# Recognition of a UPF0122 protein by a nanobody

The target was the UPF0122 protein SAMN04487792_0668: MDELEKNETIGDLYAYYGKLLTKSQQNYFEDYYYNDLSLSEIAANHQVSRQAVYDNLRRCRKLLFNYEEKLQMQKEYNEIEQALASLSEIVKQKKQDQALSLINDLLAKMRGE

The starting nanobody, numbered sequentially along its chain, was: EVQLVESGGGLVRAGGSLRLSCAASLRIPPGIKVIFGWFRQDPGKEREFVAAINRSSDITSYPDSVKGRFTISKDNARNAVYLQMNNLKPEDTAVYYCAVVVINVGTLTSIKYWGQGTQVTVSS

All structures and binding effects here are model predictions, and experiments might show otherwise.

## CDR3 and CDR2

The first mutant had tyrosine in place of the binder's Ser110, which lay against target Lys19. Put simply, the nanobody was predicted to stick far less tightly. No reliable binding arrangement emerged, possibly because the site lacked room for a ring. The starting design remained the parent sequence.

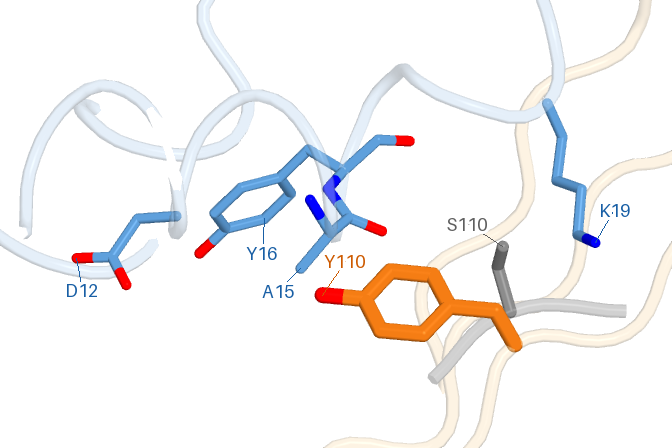
Tyrosine in place of Ser110, overlaid on the parent's pose near target Ala15, Tyr16 and Lys19, with the old side chain gray, the new one orange and target residues blue. Only one of the repeated predictions is pictured each time, with dashes for its possible hydrogen bonds; the text counts only contacts that most of the models share.

Glycine in place of Ser57, which had no steady target contact, was paired with proline in place of Leu108, which touched target Ala15. Together they greatly weakened predicted binding. The complex could not be modelled confidently. Both substitutions alter backbone flexibility, and either might have disturbed its loop.

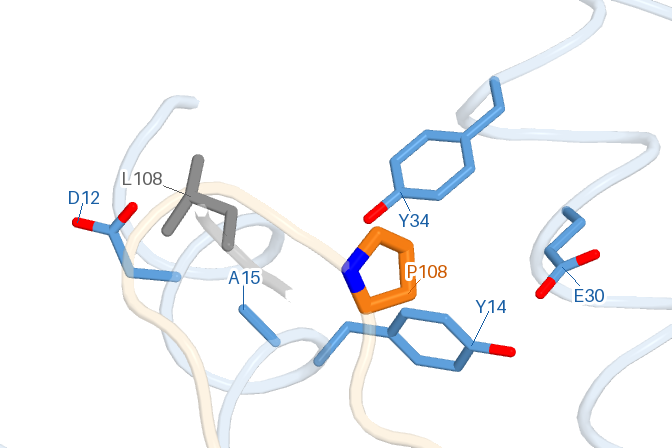
Proline in place of Leu108, overlaid on the parent's pose near target Asp12, Tyr14 and Ala15.

## CDR1 and CDR2

Valine in place of Ile35 shortened a CDR1 side chain nestled against target Tyr17, Leu20 and Met73. The computed affinity was severely compromised. No dependable structure resulted, but the loss suggested that this hydrophobic patch needed isoleucine's full reach.

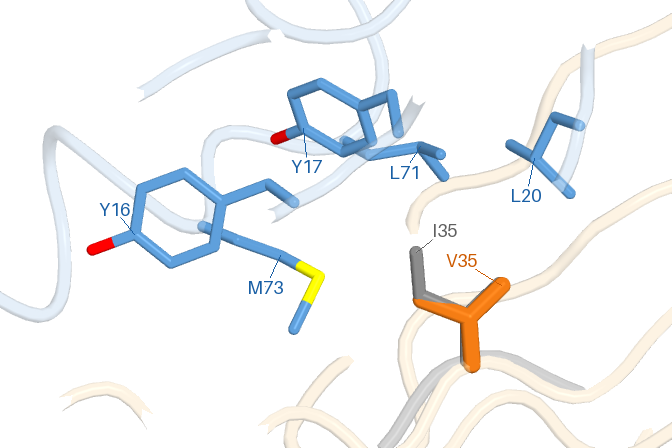
Valine in place of Ile35, with target Tyr17, Leu20 and Met73.

Glutamine was tried in place of Gly31, which only grazed target Met110. This mutant was expected to hold the target less tightly. Its placement was uncertain, and so faint an original contact did not explain the loss.

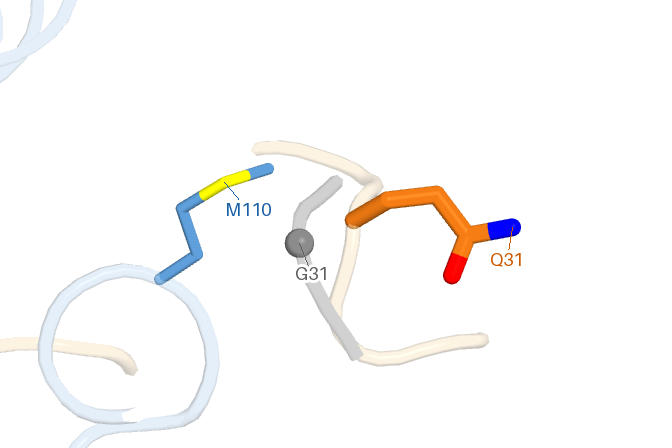
Glutamine in place of Gly31, with target Met110.

Threonine in place of the same glycine came with alanine in place of Ser61, a CDR2 residue resting on target Lys70 and Leu71. The pair left predicted binding essentially unchanged and was not kept. Both new residues made their predecessors' contacts, suggesting that neither glycine's flexibility nor serine's hydroxyl was indispensable.

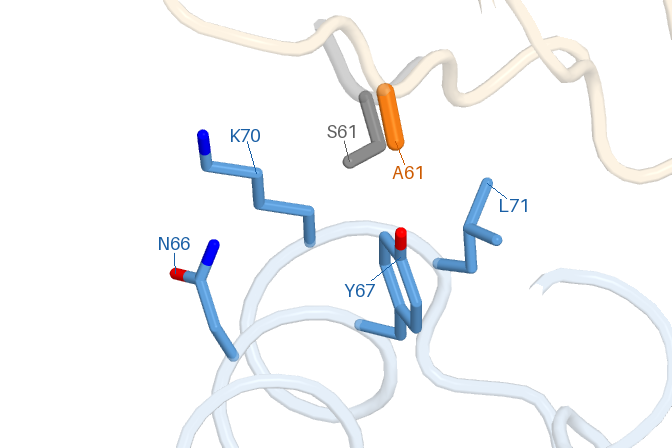
Alanine in place of Ser61, with target Tyr67, Lys70 and Leu71.

Alanine in place of Pro30 altered a CDR1 position with no consistent partner on the target. The modelled affinity was roughly conserved. Ala30 now touched target Arg111, apparently to little benefit, and the parent sequence kept its proline.

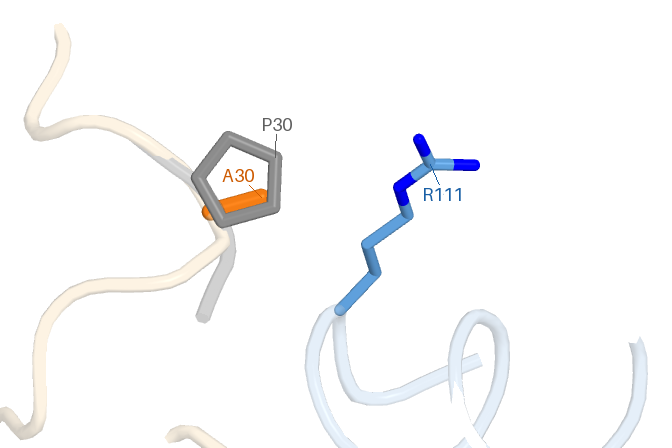
Alanine in place of Pro30, with target Arg111.

## Around target Lys19 and Met73

Leucine in place of Ser110 changed the small CDR3 residue beside target Lys19. In short, the binder was predicted to cling much less tightly. It settled into no credible arrangement. As tyrosine had fared similarly, the position probably had little tolerance for bulk.

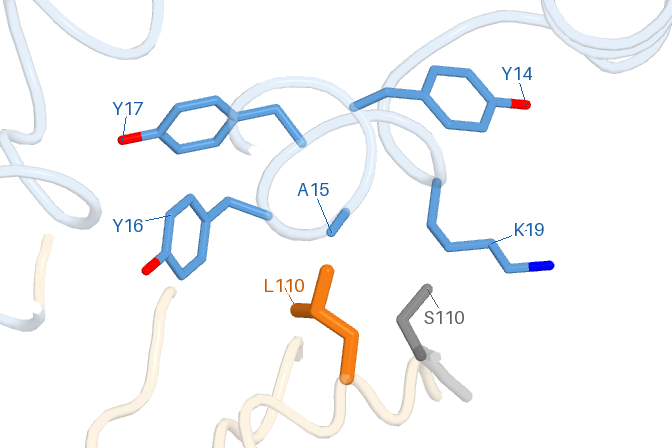
Leucine in place of Ser110, with target Ala15, Tyr16 and Lys19.

Glutamine in place of Asn54 lengthened a CDR2 residue that hydrogen-bonded to the backbone of target Leu71 and leaned on target Met73. The substitution weakened computed binding. The new contacts were uncertain, but an extra methylene may have carried the amide past its backbone partner.

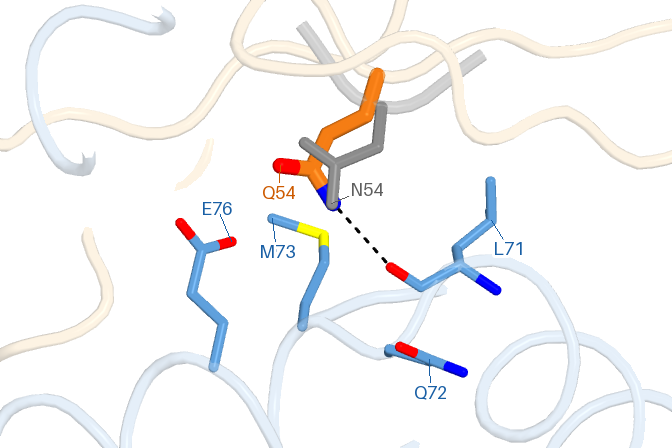
Glutamine in place of Asn54, with target Leu71, Gln72, Met73 and Glu76.

Aspartate in place of Asn54 was combined with arginine in place of Lys33, which touched target Met73 and formed a salt bridge with target Glu76. Introduced together, they gave a much poorer predicted affinity. No trustworthy complex was obtained. Aspartate lacks asparagine's side-chain hydrogen-bond donor and might have repelled Glu76, although the bulkier arginine could also have been responsible.

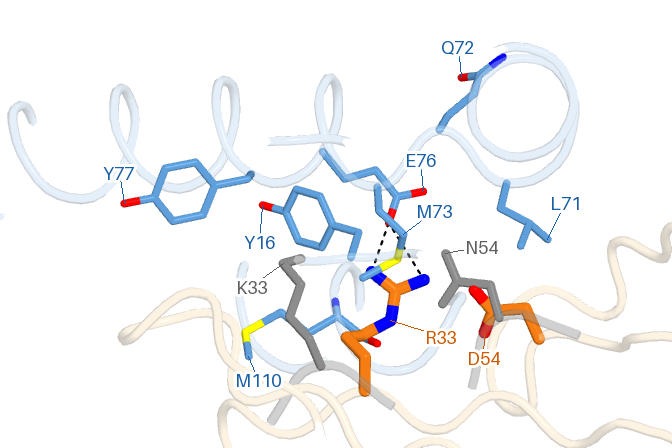
Arginine in place of Lys33 and aspartate in place of Asn54, with target Leu71, Met73 and Glu76.

## CDR3 along target Ala15 to Lys19

Tryptophan was put in place of Ile103, which sat against target Tyr16 and Met73. The nanobody was predicted to grip far less tightly. Its position on the target became doubtful, perhaps because a broad, rigid indole could not fit a space suited to isoleucine.

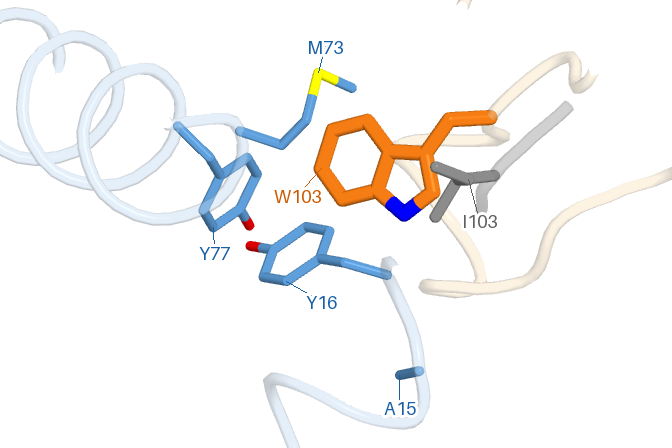
Tryptophan in place of Ile103, with target Tyr16, Met73 and Tyr77.

Arginine in place of Lys112 preserved the charge of a binder residue that lay against target Lys19 and hydrogen-bonded to its backbone. The substitution strengthened predicted binding and entered the parent sequence. Arg112 made the same kinds of contact, so these alone did not explain the gain. Its guanidinium group may have offered the backbone better hydrogen-bond geometry.

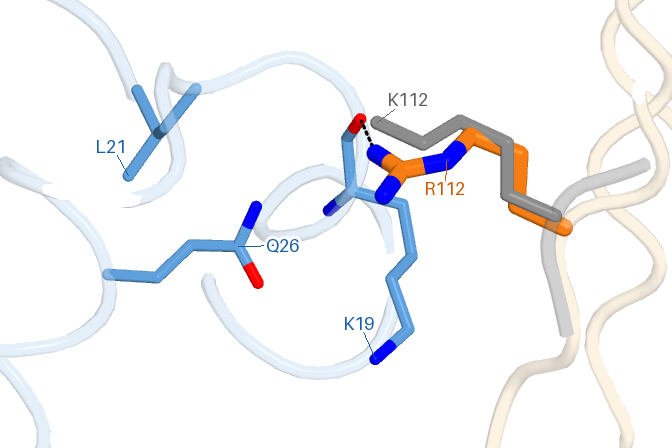
Arginine in place of Lys112, with target Lys19, Leu21 and Gln26.

The next mutant had tryptophan in place of Leu108, the partner of target Ala15, and serine in place of Thr60, a CDR2 residue that brushed target Lys70 and Leu71. The computed affinity improved, and both substitutions were carried forward. Trp108 spread across target Asp12, Ala15 and Tyr16, while Ser60 stayed in marginal contact. The indole plausibly covered more of the helix surface, but this comparison could not apportion the credit.

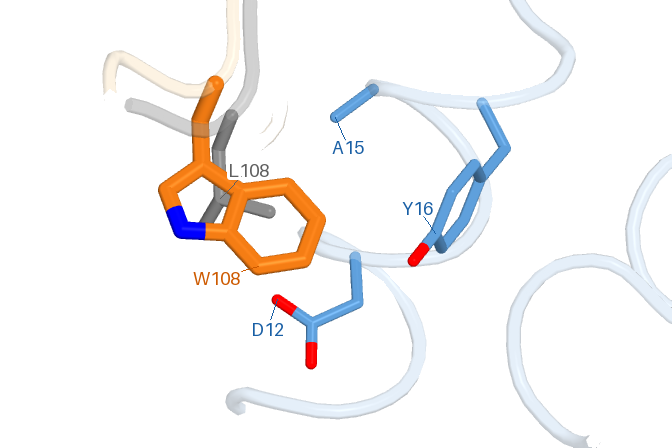
Tryptophan in place of Leu108, with target Asp12, Ala15 and Tyr16.

## CDR2 against target Lys70 to Gln72

Threonine in place of Ser60 restored the original residue at the fringe of target Lys70 and Leu71, leaving the binder's Trp108 intact. Put simply, the reversion was predicted to loosen the hold. Thr60 still only skimmed those residues, and the binder's Ile59 gained contact with target Leu71. Serine therefore mattered in this background and was retained. The contacts did not show why, though threonine's branching may have influenced the local backbone.

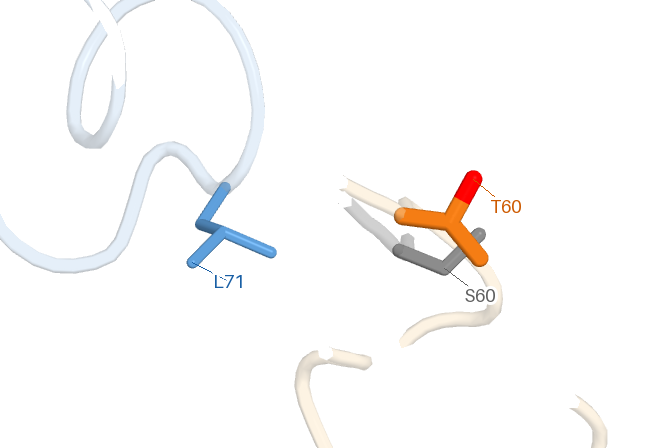
Threonine in place of Ser60, with target Leu71.

Histidine in place of Ser60 and glycine in place of Ser61 changed both the glancing and the closer contact with target Lys70 and Leu71. The pair sharply weakened modelled binding. No convincing complex remained. Crowding by histidine, a looser backbone at glycine, or both might have been the cause.

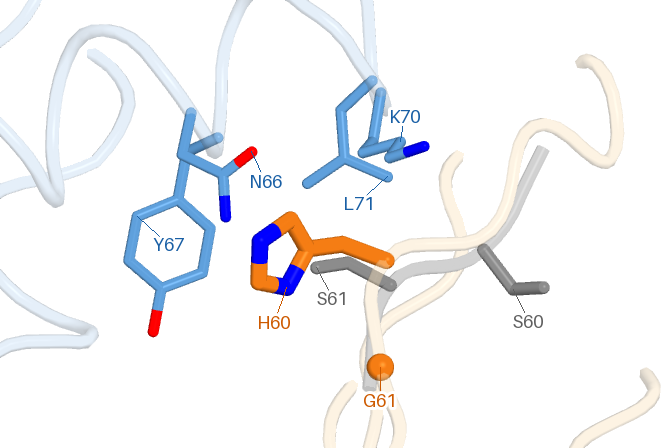
Histidine in place of Ser60 and glycine in place of Ser61, with target Tyr67, Lys70 and Leu71.

Aspartate in place of Ser61 put a negative charge where serine had met target Lys70 and Leu71. Introduced into the binder, it compromised the predicted affinity. Asp61 touched both residues but formed no salt bridge with the lysine, and the binder's Ile103 lost contact with target Met73. Partly burying an unpaired carboxylate probably carried a cost and may have shifted the nanobody.

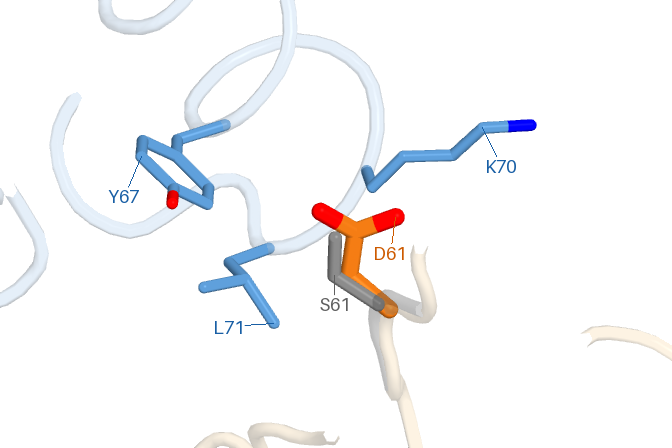
Aspartate in place of Ser61, with target Tyr67, Lys70 and Leu71.

Arginine was put in place of Ile59, which in the parent sequence rested on target Lys70 and Gln72. The binder was predicted to stick more tightly, and the substitution was kept. Arg59 lay along target Leu71 and Gln72 and hydrogen-bonded to the latter, while the binder's Asn54 ceased to lean on target Met73. Arginine likely suited this partly polar site because its stem could pack while its tip donated a hydrogen bond.

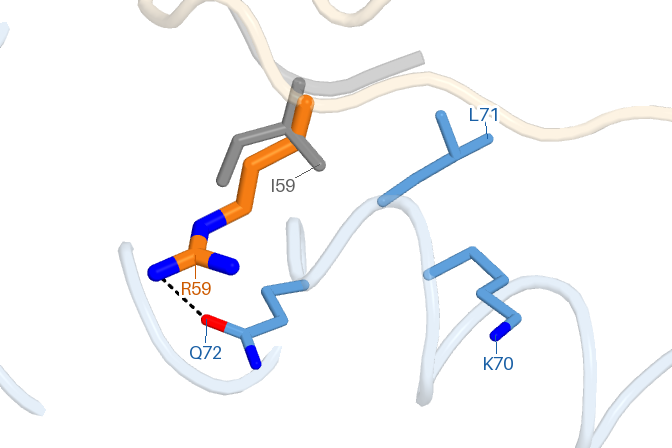
Arginine in place of Ile59, with target Lys70, Leu71 and Gln72.

## The whole interface

The best design overall was: EVQLVESGGGLVRAGGSLRLSCAASLRIPPGIKVIFGWFRQDPGKEREFVAAINRSSDRSSYPDSVKGRFTISKDNARNAVYLQMNNLKPEDTAVYYCAVVVINVGTWTSIRYWGQGTQVTVSS

It carried Arg59, Ser60, Trp108 and Arg112, and its predicted binding was far better than that of the starting nanobody, although the interface was modelled with only moderate confidence.

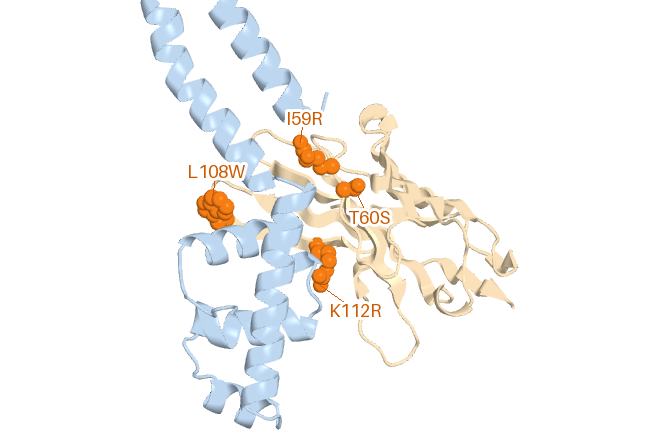
The final complex, with the target pale blue, the binder pale orange and side chains that differ from the start as orange spheres.

The predictions favored a closely fitted hydrophobic center, with the binder's Ile35 and Ile103 together covering target Tyr16, Tyr17, Leu20 and Met73. The binder's Phe39, Phe49, Val101 and Val105 added packing, and its Glu46 hydrogen-bonded to the target backbone at Lys23 and Ser24, though none of these was varied.

Around that center, the favored binder offered hydrogen-bond donors of suitable reach: Asn54 to the backbone of target Leu71, Arg112 to the backbone of target Lys19, and Arg59 to target Gln72. Its Lys33 paired with target Glu76. Small, neutral side chains suited binder positions 60, 61 and 110, whereas position 108 accommodated a large aromatic ring over target Ala15 and Tyr16.

The predictions disfavored shortening the binder's Ile35, lengthening Asn54, adding bulk at 103 or 110, and placing glutamine at 31 or aspartate at 61. Glycine at 57 or 61, proline at 108, histidine at 60, arginine at 33 and aspartate at 54 also warranted caution, although each was tried only as part of a pair.